Mutations in an antibody Fv directed against a Bacillota hydrolase

The target was a hydrolase from Bacillota, possibly a single domain of the full protein.

Target sequence: MNLYISDLHFGHKAVIDFEHRPFSGIDEMDAVLIQLWNSRVTKNDQVYILGDFAFHNKKPYSWYLKQLRGQKHLVIGNHDKKLLKDAEAMSYFVSVDNYLEVTDCQSRIILSHYPIAEWNNFHHGSYLIYGHIHNRTDEAYQYMKQFDRALNAGACINNYTPSSLNELVRNNQIFKKNN

Starting Fv: VH: DVQLQESGPSLVKPSQTLSLTCSVTGDSDTRFAWSWIRKFPGNRLEYMGYVNIRGSTNYNPSLKSRISITRDTSKNQYYLDLNSVTTEDTATYYCANNGFDYWGQGTLVTVSA VL: DIVLTQSPATLSVTPGNSVSLSCRASQSVGLMLHWYQQKSHESPRLLIKYASSRESGIPSRFSGSGSGTDFTLSINSVETEDFGMYFCQQQRVGLVTFGGGTKLEIK

The predicted pose of the binder on its target:
Amino acid sequence: MNLYISDLHFGHKAVIDFEHRPFSGIDEMDAVLIQLWNSRVTKNDQVYILGDFAFHNKKPYSWYLKQLRGQKHLVIGNHDKKLLKDAEAMSYFVSVDNYLEVTDCQSRIILSHYPIAEWNNFHHGSYLIYGHIHNRTDEAYQYMKQFDRALNAGACINNYTPSSLNELVRNNQIFKKNN
Amino acid sequence: DVQLQESGPSLVKPSQTLSLTCSVTGDSDTRFAWSWIRKFPGNRLEYMGYVNIRGSTNYNPSLKSRISITRDTSKNQYYLDLNSVTTEDTATYYCANNGFDYWGQGTLVTVSA
Amino acid sequence: DIVLTQSPATLSVTPGNSVSLSCRASQSVGLMLHWYQQKSHESPRLLIKYASSRESGIPSRFSGSGSGTDFTLSINSVETEDFGMYFCQQQRVGLVTFGGGTKLEIK
Repeated sequence: MNLYISDLHFGHKAVIDFEHRPFSGIDEMDAVLIQLWNSRVTKNDQVYILGDFAFHNKKPYSWYLKQLRGQKHLVIGNHDKKLLKDAEAMSYFVSVDNYLEVTDCQSRIILSHYPIAEWNNFHHGSYLIYGHIHNRTDEAYQYMKQFDRALNAGACINNYTPSSLNELVRNNQIFKKNN
Repeated sequence: DVQLQESGPSLVKPSQTLSLTCSVTGDSDTRFAWSWIRKFPGNRLEYMGYVNIRGSTNYNPSLKSRISITRDTSKNQYYLDLNSVTTEDTATYYCANNGFDYWGQGTLVTVSA
Repeated sequence: DIVLTQSPATLSVTPGNSVSLSCRASQSVGLMLHWYQQKSHESPRLLIKYASSRESGIPSRFSGSGSGTDFTLSINSVETEDFGMYFCQQQRVGLVTFGGGTKLEIK
């Protein structure tokens, strides 16, 4: 099955503050993120990481990637520069792109790290899954909020767990209702 | 080794603004984002919202029109302002960190004429 | 909103006996459920994170279980220091809500 998540930010102390993540520090955050991933993902699942996999991490990228189940795909985010230069880490990805289109059951899905104002087949019922803005409710969010088929895959609004299309729809509905 | 202390008036009149300060002492490394929570008579807890180091906030929708949470990083202080209070805002107010493993002692605020 | 329903509202127990406290969520919260103890005139104290992970310094007689919508806090061999209020809390989609609490009191 296809699962989606963005902005995991493995190893990133400051993201705990920025997003008010419920972790006491980096070691707890990283361990819980791995646990939640592996409790949801089986080895045959396709997991699309919509960028910002890790940042300021002191452990090698491969240390995280070897523990994560499933077939991993990377849509490149603004903090993935060092990851892209790590040949061992990059070998864990089935695909790597700045932009990706996939089919999820009968739906056409557009994958981008960034929110975009209009996407391919926008008027024909396609979904956009995006990241980057985390749990912010500023102008970018207020614009994206208008579109039921624009889904924020940020870890912080999806229970820190890779999520199916239907789970993203439900989580985004809950987030929009309260923000 | 982290300690939180709420301070402010214990009595506020209806229609006024309730203003509280949370002062944080100890290890500053783990204290970037802070939340306000209140406990009503009858033991119901309500999450109010948070502010992060960048000043970005997220508020409980039921309070969004009346609440402001701000911070002063140089003083390690976090402020709650709740506008237009009624007697239904009578509660014990707590500040807590993002993991909810550190809480202040709480301060009872009574709203009455 | 995700509503957390705790039962029973009050639980009377003789020290030395074991108890179980229930928390039920109106929608699945996965593992994102936490337990707190609050004694009279004290602040809440975090006991259990992520349904079952005991916080540092919490006695081993406290344990948590469950996932999705049904969660349990168990206290084996209740001690006199354990009496007070117990709350569950969920944090799905960044939305924080608390249960109504269970009062644990001496029989």

The site comprised helical residues, including Asp17, Phe18, Glu28, Ile174 and Phe175, and loop residues, including His20 to Ser24, Asn135 and Asn159. All structures and binding effects came from computation rather than experiment. Binder residues are marked HC (heavy chain) or LC (light chain), and unmarked residues belong to the target. Numbering is sequential along each chain. Each candidate was compared with the parent sequence, the best design up to that point.

(1) When HC A33S was applied, predicted binding went up. HC Ala33, in CDR-H1, had rested against Asp17 and His20, with a backbone hydrogen bond to Asp17. Serine kept the His20 packing and formed a hydrogen bond to that residue, suggesting that a small hydroxyl suited the polar imidazole ring. This candidate became the parent sequence.

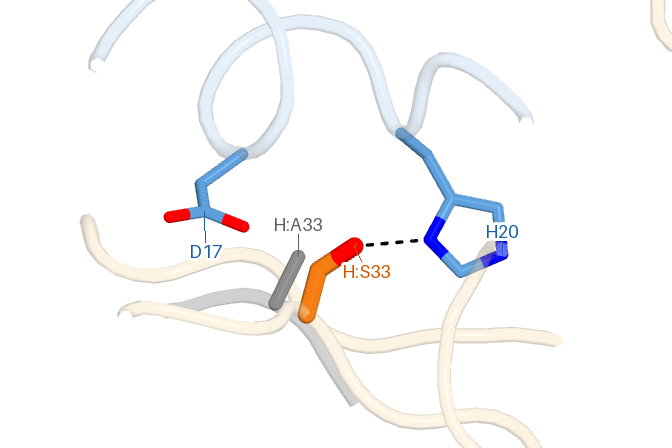
HC A33S is shown with target Asp17 and His20, with the old side chain gray, the new one orange and target residues blue. Each close-up shows one of several predicted models, with close polar atoms joined by dashes; the text follows the consensus of the predictions, so the two can differ.

(2) Once HC R31A, HC Y50F and LC L31I were made, the modelled grip was far looser. HC Arg31 had touched Lys13, LC Leu31 had touched Leu36, and HC Tyr50 had packed against His20 while hydrogen-bonding to Asn135. Phenylalanine lacks the hydroxyl for such a bond, but the candidate had no reliable pose and no single cause could be identified. It was discarded.

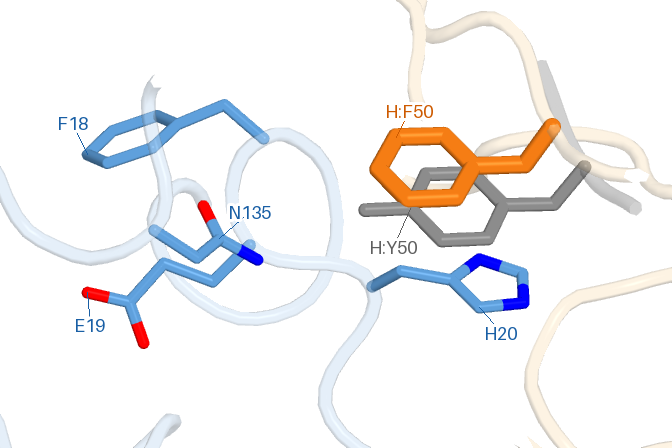
HC Y50F is shown with target Phe18, Glu19, His20 and Asn135.

(3) In terms of predicted binding, HC R54E with LC Q91E and LC R92H was an improvement. The new glutamates kept their predecessors' contacts, HC Glu54 with Phe18 and LC Glu91 with Pro22. In CDR-L3, LC Arg92 had touched Asn159 and hydrogen-bonded to Asn171, but lay near the positively charged Arg170. Histidine hydrogen-bonded to Asn159 instead. Relief of repulsion may have helped, although no mutation was isolated. All three were carried forward.

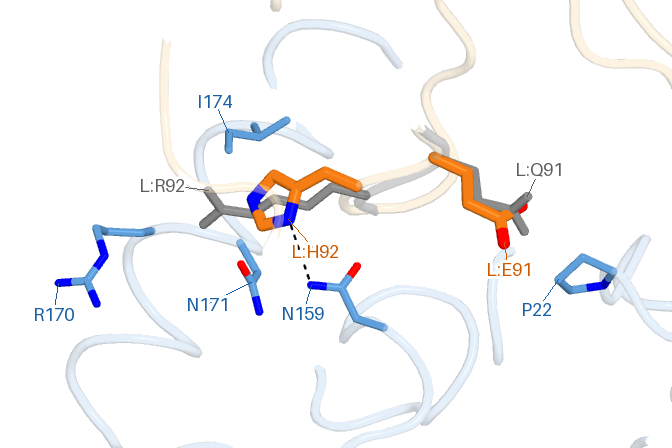
LC R92H and LC Q91E are shown with target Pro22, Asn159, Arg170, Asn171 and Ile174.

(4) The reversions HC S33A, LC E91Q and LC H92R greatly impaired predicted binding, leaving no dependable pose. They removed the hydroxyl beside His20, replaced the histidine bonded to Asn159 with arginine, and neutralized the side chain against Pro22. The result suggested that HC Glu54 alone could not sustain the earlier gains. The parent sequence was retained.

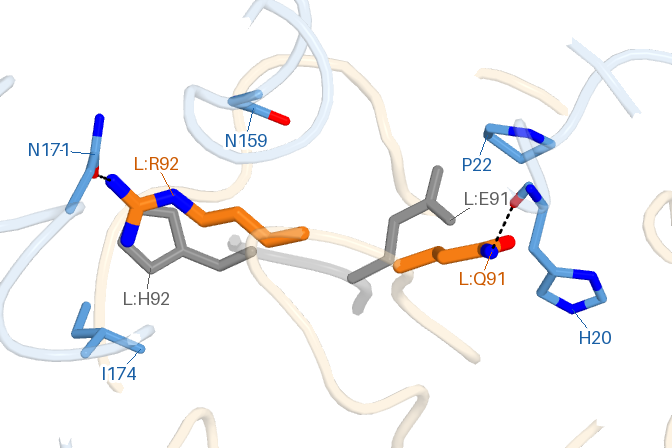
LC H92R and LC E91Q are shown with target His20, Pro22, Asn159, Asn171 and Ile174.

(5) With LC K49S and LC H92Y applied, computed binding fell sharply. The framework residue LC Lys49 had formed a salt bridge with Glu28 and a hydrogen bond to the Pro22 backbone. Serine is short and uncharged, while tyrosine is bulkier than the histidine that had bonded to Asn159. Either mutation could explain why the binder was no longer placed with confidence, and neither was kept.

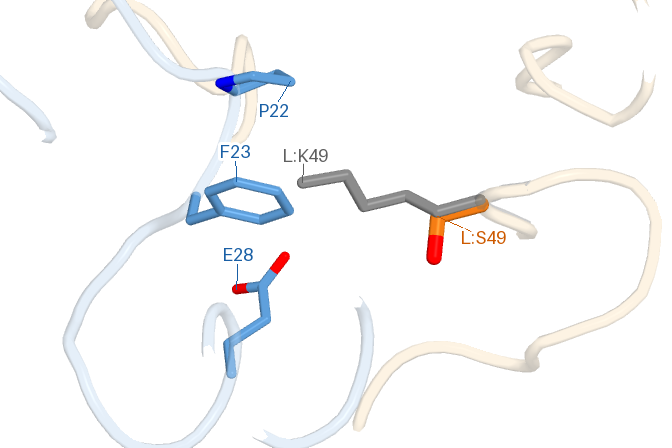
LC K49S, laid onto the earlier design's pose, is shown with target Pro22, Phe23 and Glu28.

(6) Once HC D101E was made, the binder was expected to hold the target about as tightly as before. HC Asp101, in CDR-H3, had only grazed Ser24. The longer glutamate approached Glu28, a like charge, at no evident cost, which suggested a peripheral position. Aspartate was retained.

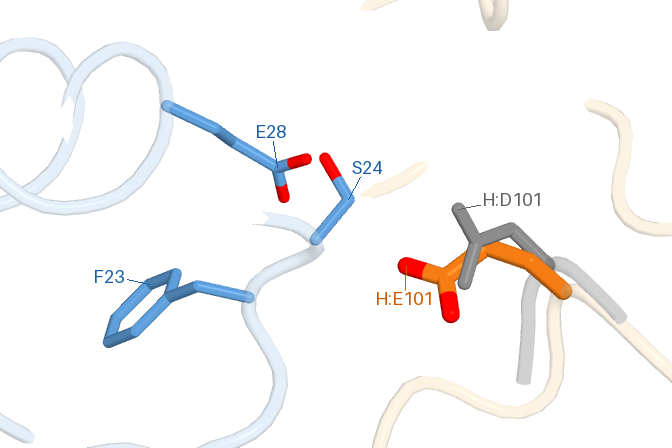
HC D101E is shown with target Phe23, Ser24 and Glu28.

(7) For predicted binding, LC E91Y was a step backward. Tyrosine lay against Pro22, as glutamate had, and added a hydrogen bond to the His20 backbone, but LC Leu95 lost contact with Ile174. The large ring may have displaced CDR-L3 enough to outweigh the new bond. The mutation was dropped.

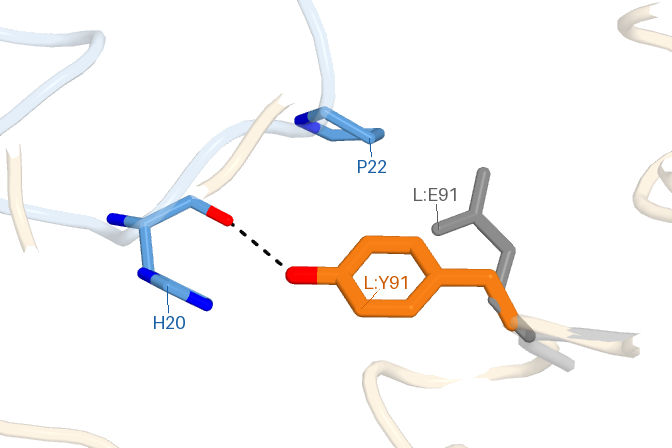
LC E91Y is shown with target His20 and Pro22.

(8) LC L95H left predicted binding essentially unchanged. LC Leu95, in CDR-L3, had packed against Ile174 and Asn178, whereas histidine reached only Asn178. The hydrophobic contact with Ile174 therefore appeared dispensable, and its loss alone probably did not explain candidate 7. The parent sequence stood.

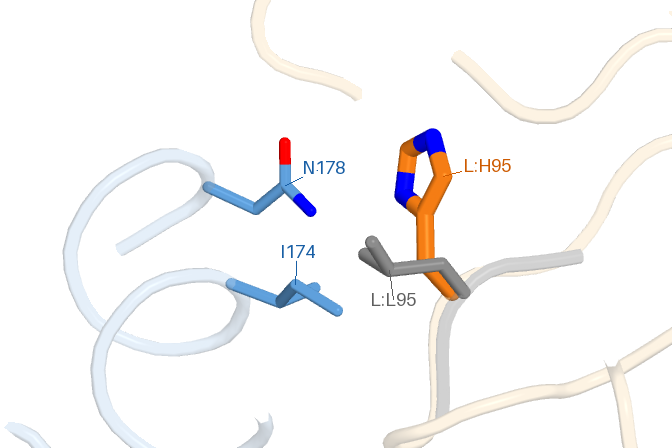
LC L95H is shown with target Ile174 and Asn178.

(9) When LC V93L was applied, modelled binding went down. LC Val93, in CDR-L3, had sat against Asn171, Ile174 and Phe175, with a backbone hydrogen bond to Asn159. Leucine preserved that bond and gained packing with Asn158 and Asn159, but lost Phe175. Contacts also disappeared between HC Asn58 and Asn179, LC Met32 and Tyr160, and LC Leu95 and Ile174. The longer side chain apparently fitted less well and disturbed the surrounding interface, and valine was kept.

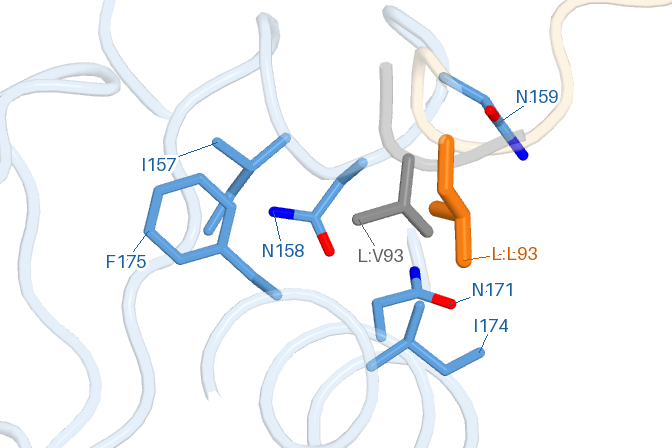
LC V93L is shown with target Ile157, Asn158, Asn159, Asn171, Ile174 and Phe175.

(10) After LC S53I was made, the predicted grip was about the same. LC Ser53, in CDR-L2, had hydrogen-bonded to Gln35, and isoleucine packed against that residue instead. The two interactions seemed to be of similar value, and the mutation was not adopted.

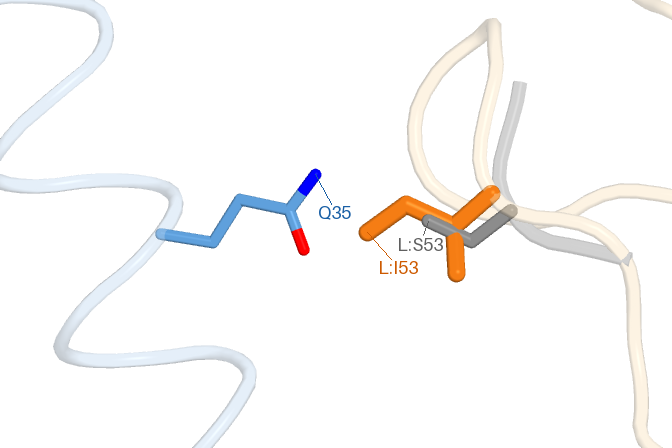
LC S53I is shown with target Gln35.

(11) In terms of computed binding, HC G99E with LC V93L was a large step backward, and the pose became uncertain. HC Gly99, in CDR-H3, had lightly touched Pro22 and Phe23. LC V93L alone had cost less, so a long, charged glutamate beside these nonpolar residues probably added to the damage. Both mutations were discarded.

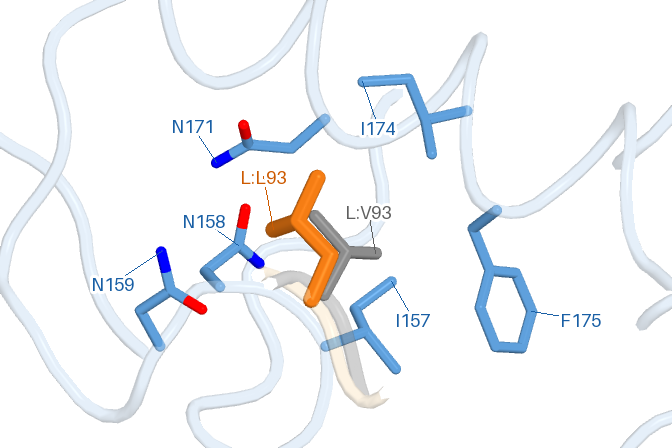
LC V93L is shown with target Ile157, Asn158, Asn159, Asn171, Ile174 and Phe175.

(12) HC N58R together with HC G99A improved predicted binding. In CDR-H2, arginine kept the hydrogen bond that HC Asn58 had made to Asn179 and also reached the Asn135 backbone. Alanine turned the glancing contacts of HC Gly99 into packing against Phe23 and Ser24, apparently filling a space suited to a methyl group. HC Asn98 lost a hydrogen bond to the Ile16 backbone. The two contributions could not be separated, and both mutations entered the parent sequence.

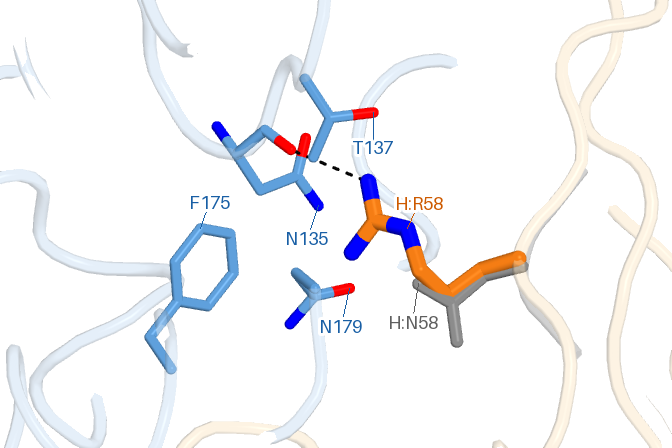
HC N58R is shown with target Asn135, Thr137, Phe175 and Asn179.

(13) With HC R31E and LC L95V applied, predicted binding stayed flat. HC Arg31, in CDR-H1, had lain near the like charge of Lys13, but glutamate merely brushed Lys13 and Asp17 and formed no salt bridge. LC Val95 kept the Asn178 contact and lost Ile174, as histidine had. Both positions appeared tolerant, although offsetting effects were possible. Neither mutation was carried forward.

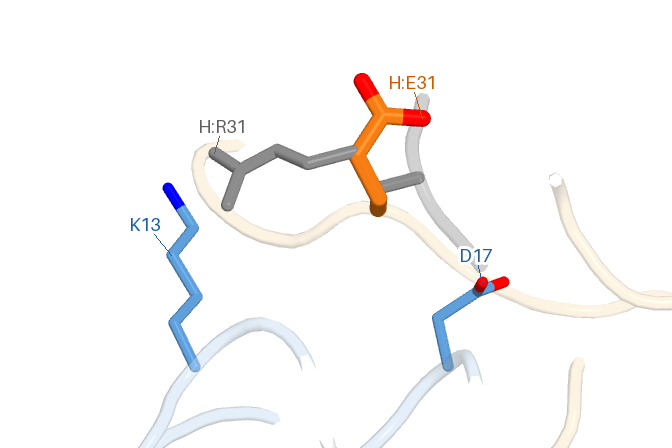
HC R31E is shown with target Lys13 and Asp17.

(14) Once HC W34D, HC Y50K and HC R58I were made, the expected grip was much weaker. HC Trp34 had grazed His20, and aspartate made no stable target contact. HC Lys50 kept the tyrosine's packing against His20 and bonded to its backbone. HC Ile58 also touched His20, but gave up the bonds to Asn135 and Asn179. HC Ser33 and HC Ser35 lost their hydrogen bonds to His20, while HC Arg31, HC Ser33 and HC Asn52 gained polar contacts with Asp17. This rearrangement apparently did not compensate, and replacing a normally buried tryptophan may also have destabilized the domain. The candidate was rejected.

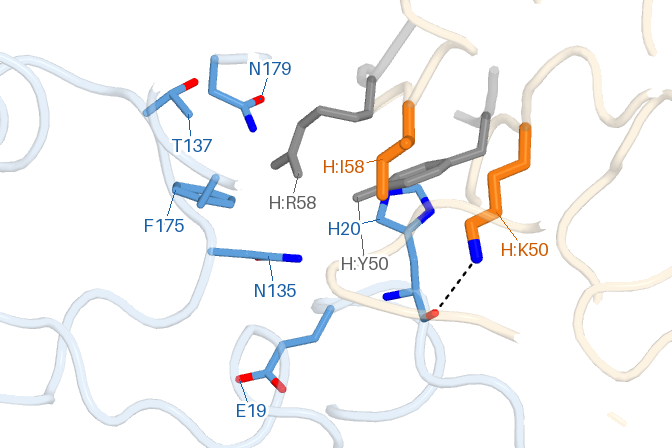
HC R58I and HC Y50K are shown with target Glu19, His20, Asn135, Thr137, Phe175 and Asn179.

(15) For predicted binding, HC N52H with LC E91T and LC H92E was a major setback. In the parent sequence, HC Asn52 in CDR-H2 had hydrogen-bonded to the Phe18 backbone, LC Glu91 had rested on Pro22, and LC His92 had bonded to Asn159. The candidate gave no trustworthy pose, so the contacts could not show which mutation was responsible. None was kept.

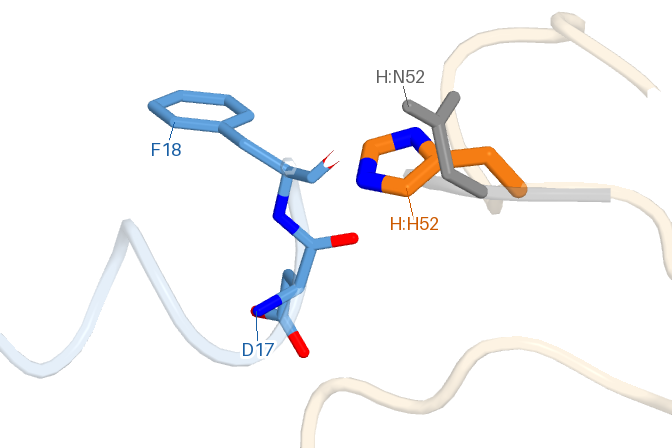
HC N52H is shown with target Asp17 and Phe18.

Candidate 12 was the best design overall, with a confidently modelled interface and far better predicted binding than the starting Fv. It carried HC A33S, R54E, N58R and G99A, and LC Q91E and R92H.

Final Fv: VH: DVQLQESGPSLVKPSQTLSLTCSVTGDSDTRFSWSWIRKFPGNRLEYMGYVNIEGSTRYNPSLKSRISITRDTSKNQYYLDLNSVTTEDTATYYCANNAFDYWGQGTLVTVSA VL: DIVLTQSPATLSVTPGNSVSLSCRASQSVGLMLHWYQQKSHESPRLLIKYASSRESGIPSRFSGSGSGTDFTLSINSVETEDFGMYFCQQEHVGLVTFGGGTKLEIK

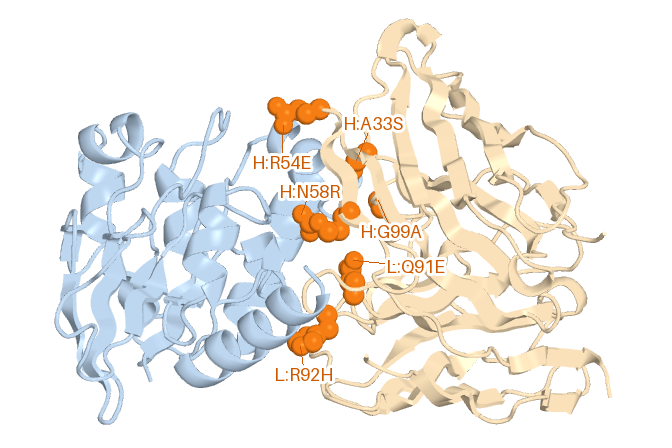
The whole final complex is shown with the target pale blue, the binder pale orange and the side chains that differ from the start as orange spheres.

The predictions favored a close, largely polar fit around the target's His20 to Ser24 loop. Small hydroxyls at HC 33 and HC 35 bonded to His20, HC Tyr50 packed against it, and HC Asn98 and LC Tyr50 bonded to the loop backbone. Alanine at HC 99 and glutamate at LC 91 lay against the same loop. Nearby, HC Asp29 paired with Lys13, HC Asn52 bonded to the Phe18 backbone, and LC Lys49 paired with Glu28. Across the site, the models preferred a compact valine at LC 93 against Ile174 and Phe175, histidine at LC 92 for Asn159, and a long hydrogen-bond donor at HC 58 for Asn135 and Asn179. Of the adopted mutations, only HC A33S was shown to help on its own.

The predictions argued against tyrosine at LC 91 and leucine at LC 93. Less certainly, because these came in combinations, they also disfavored glutamate at HC 99, arginine at LC 92 near Arg170, and replacement of HC Trp34, HC Tyr50, HC Asn52 or LC Lys49. HC 101, LC 53 and LC 95 tolerated the substitutions tried, with no predicted gain.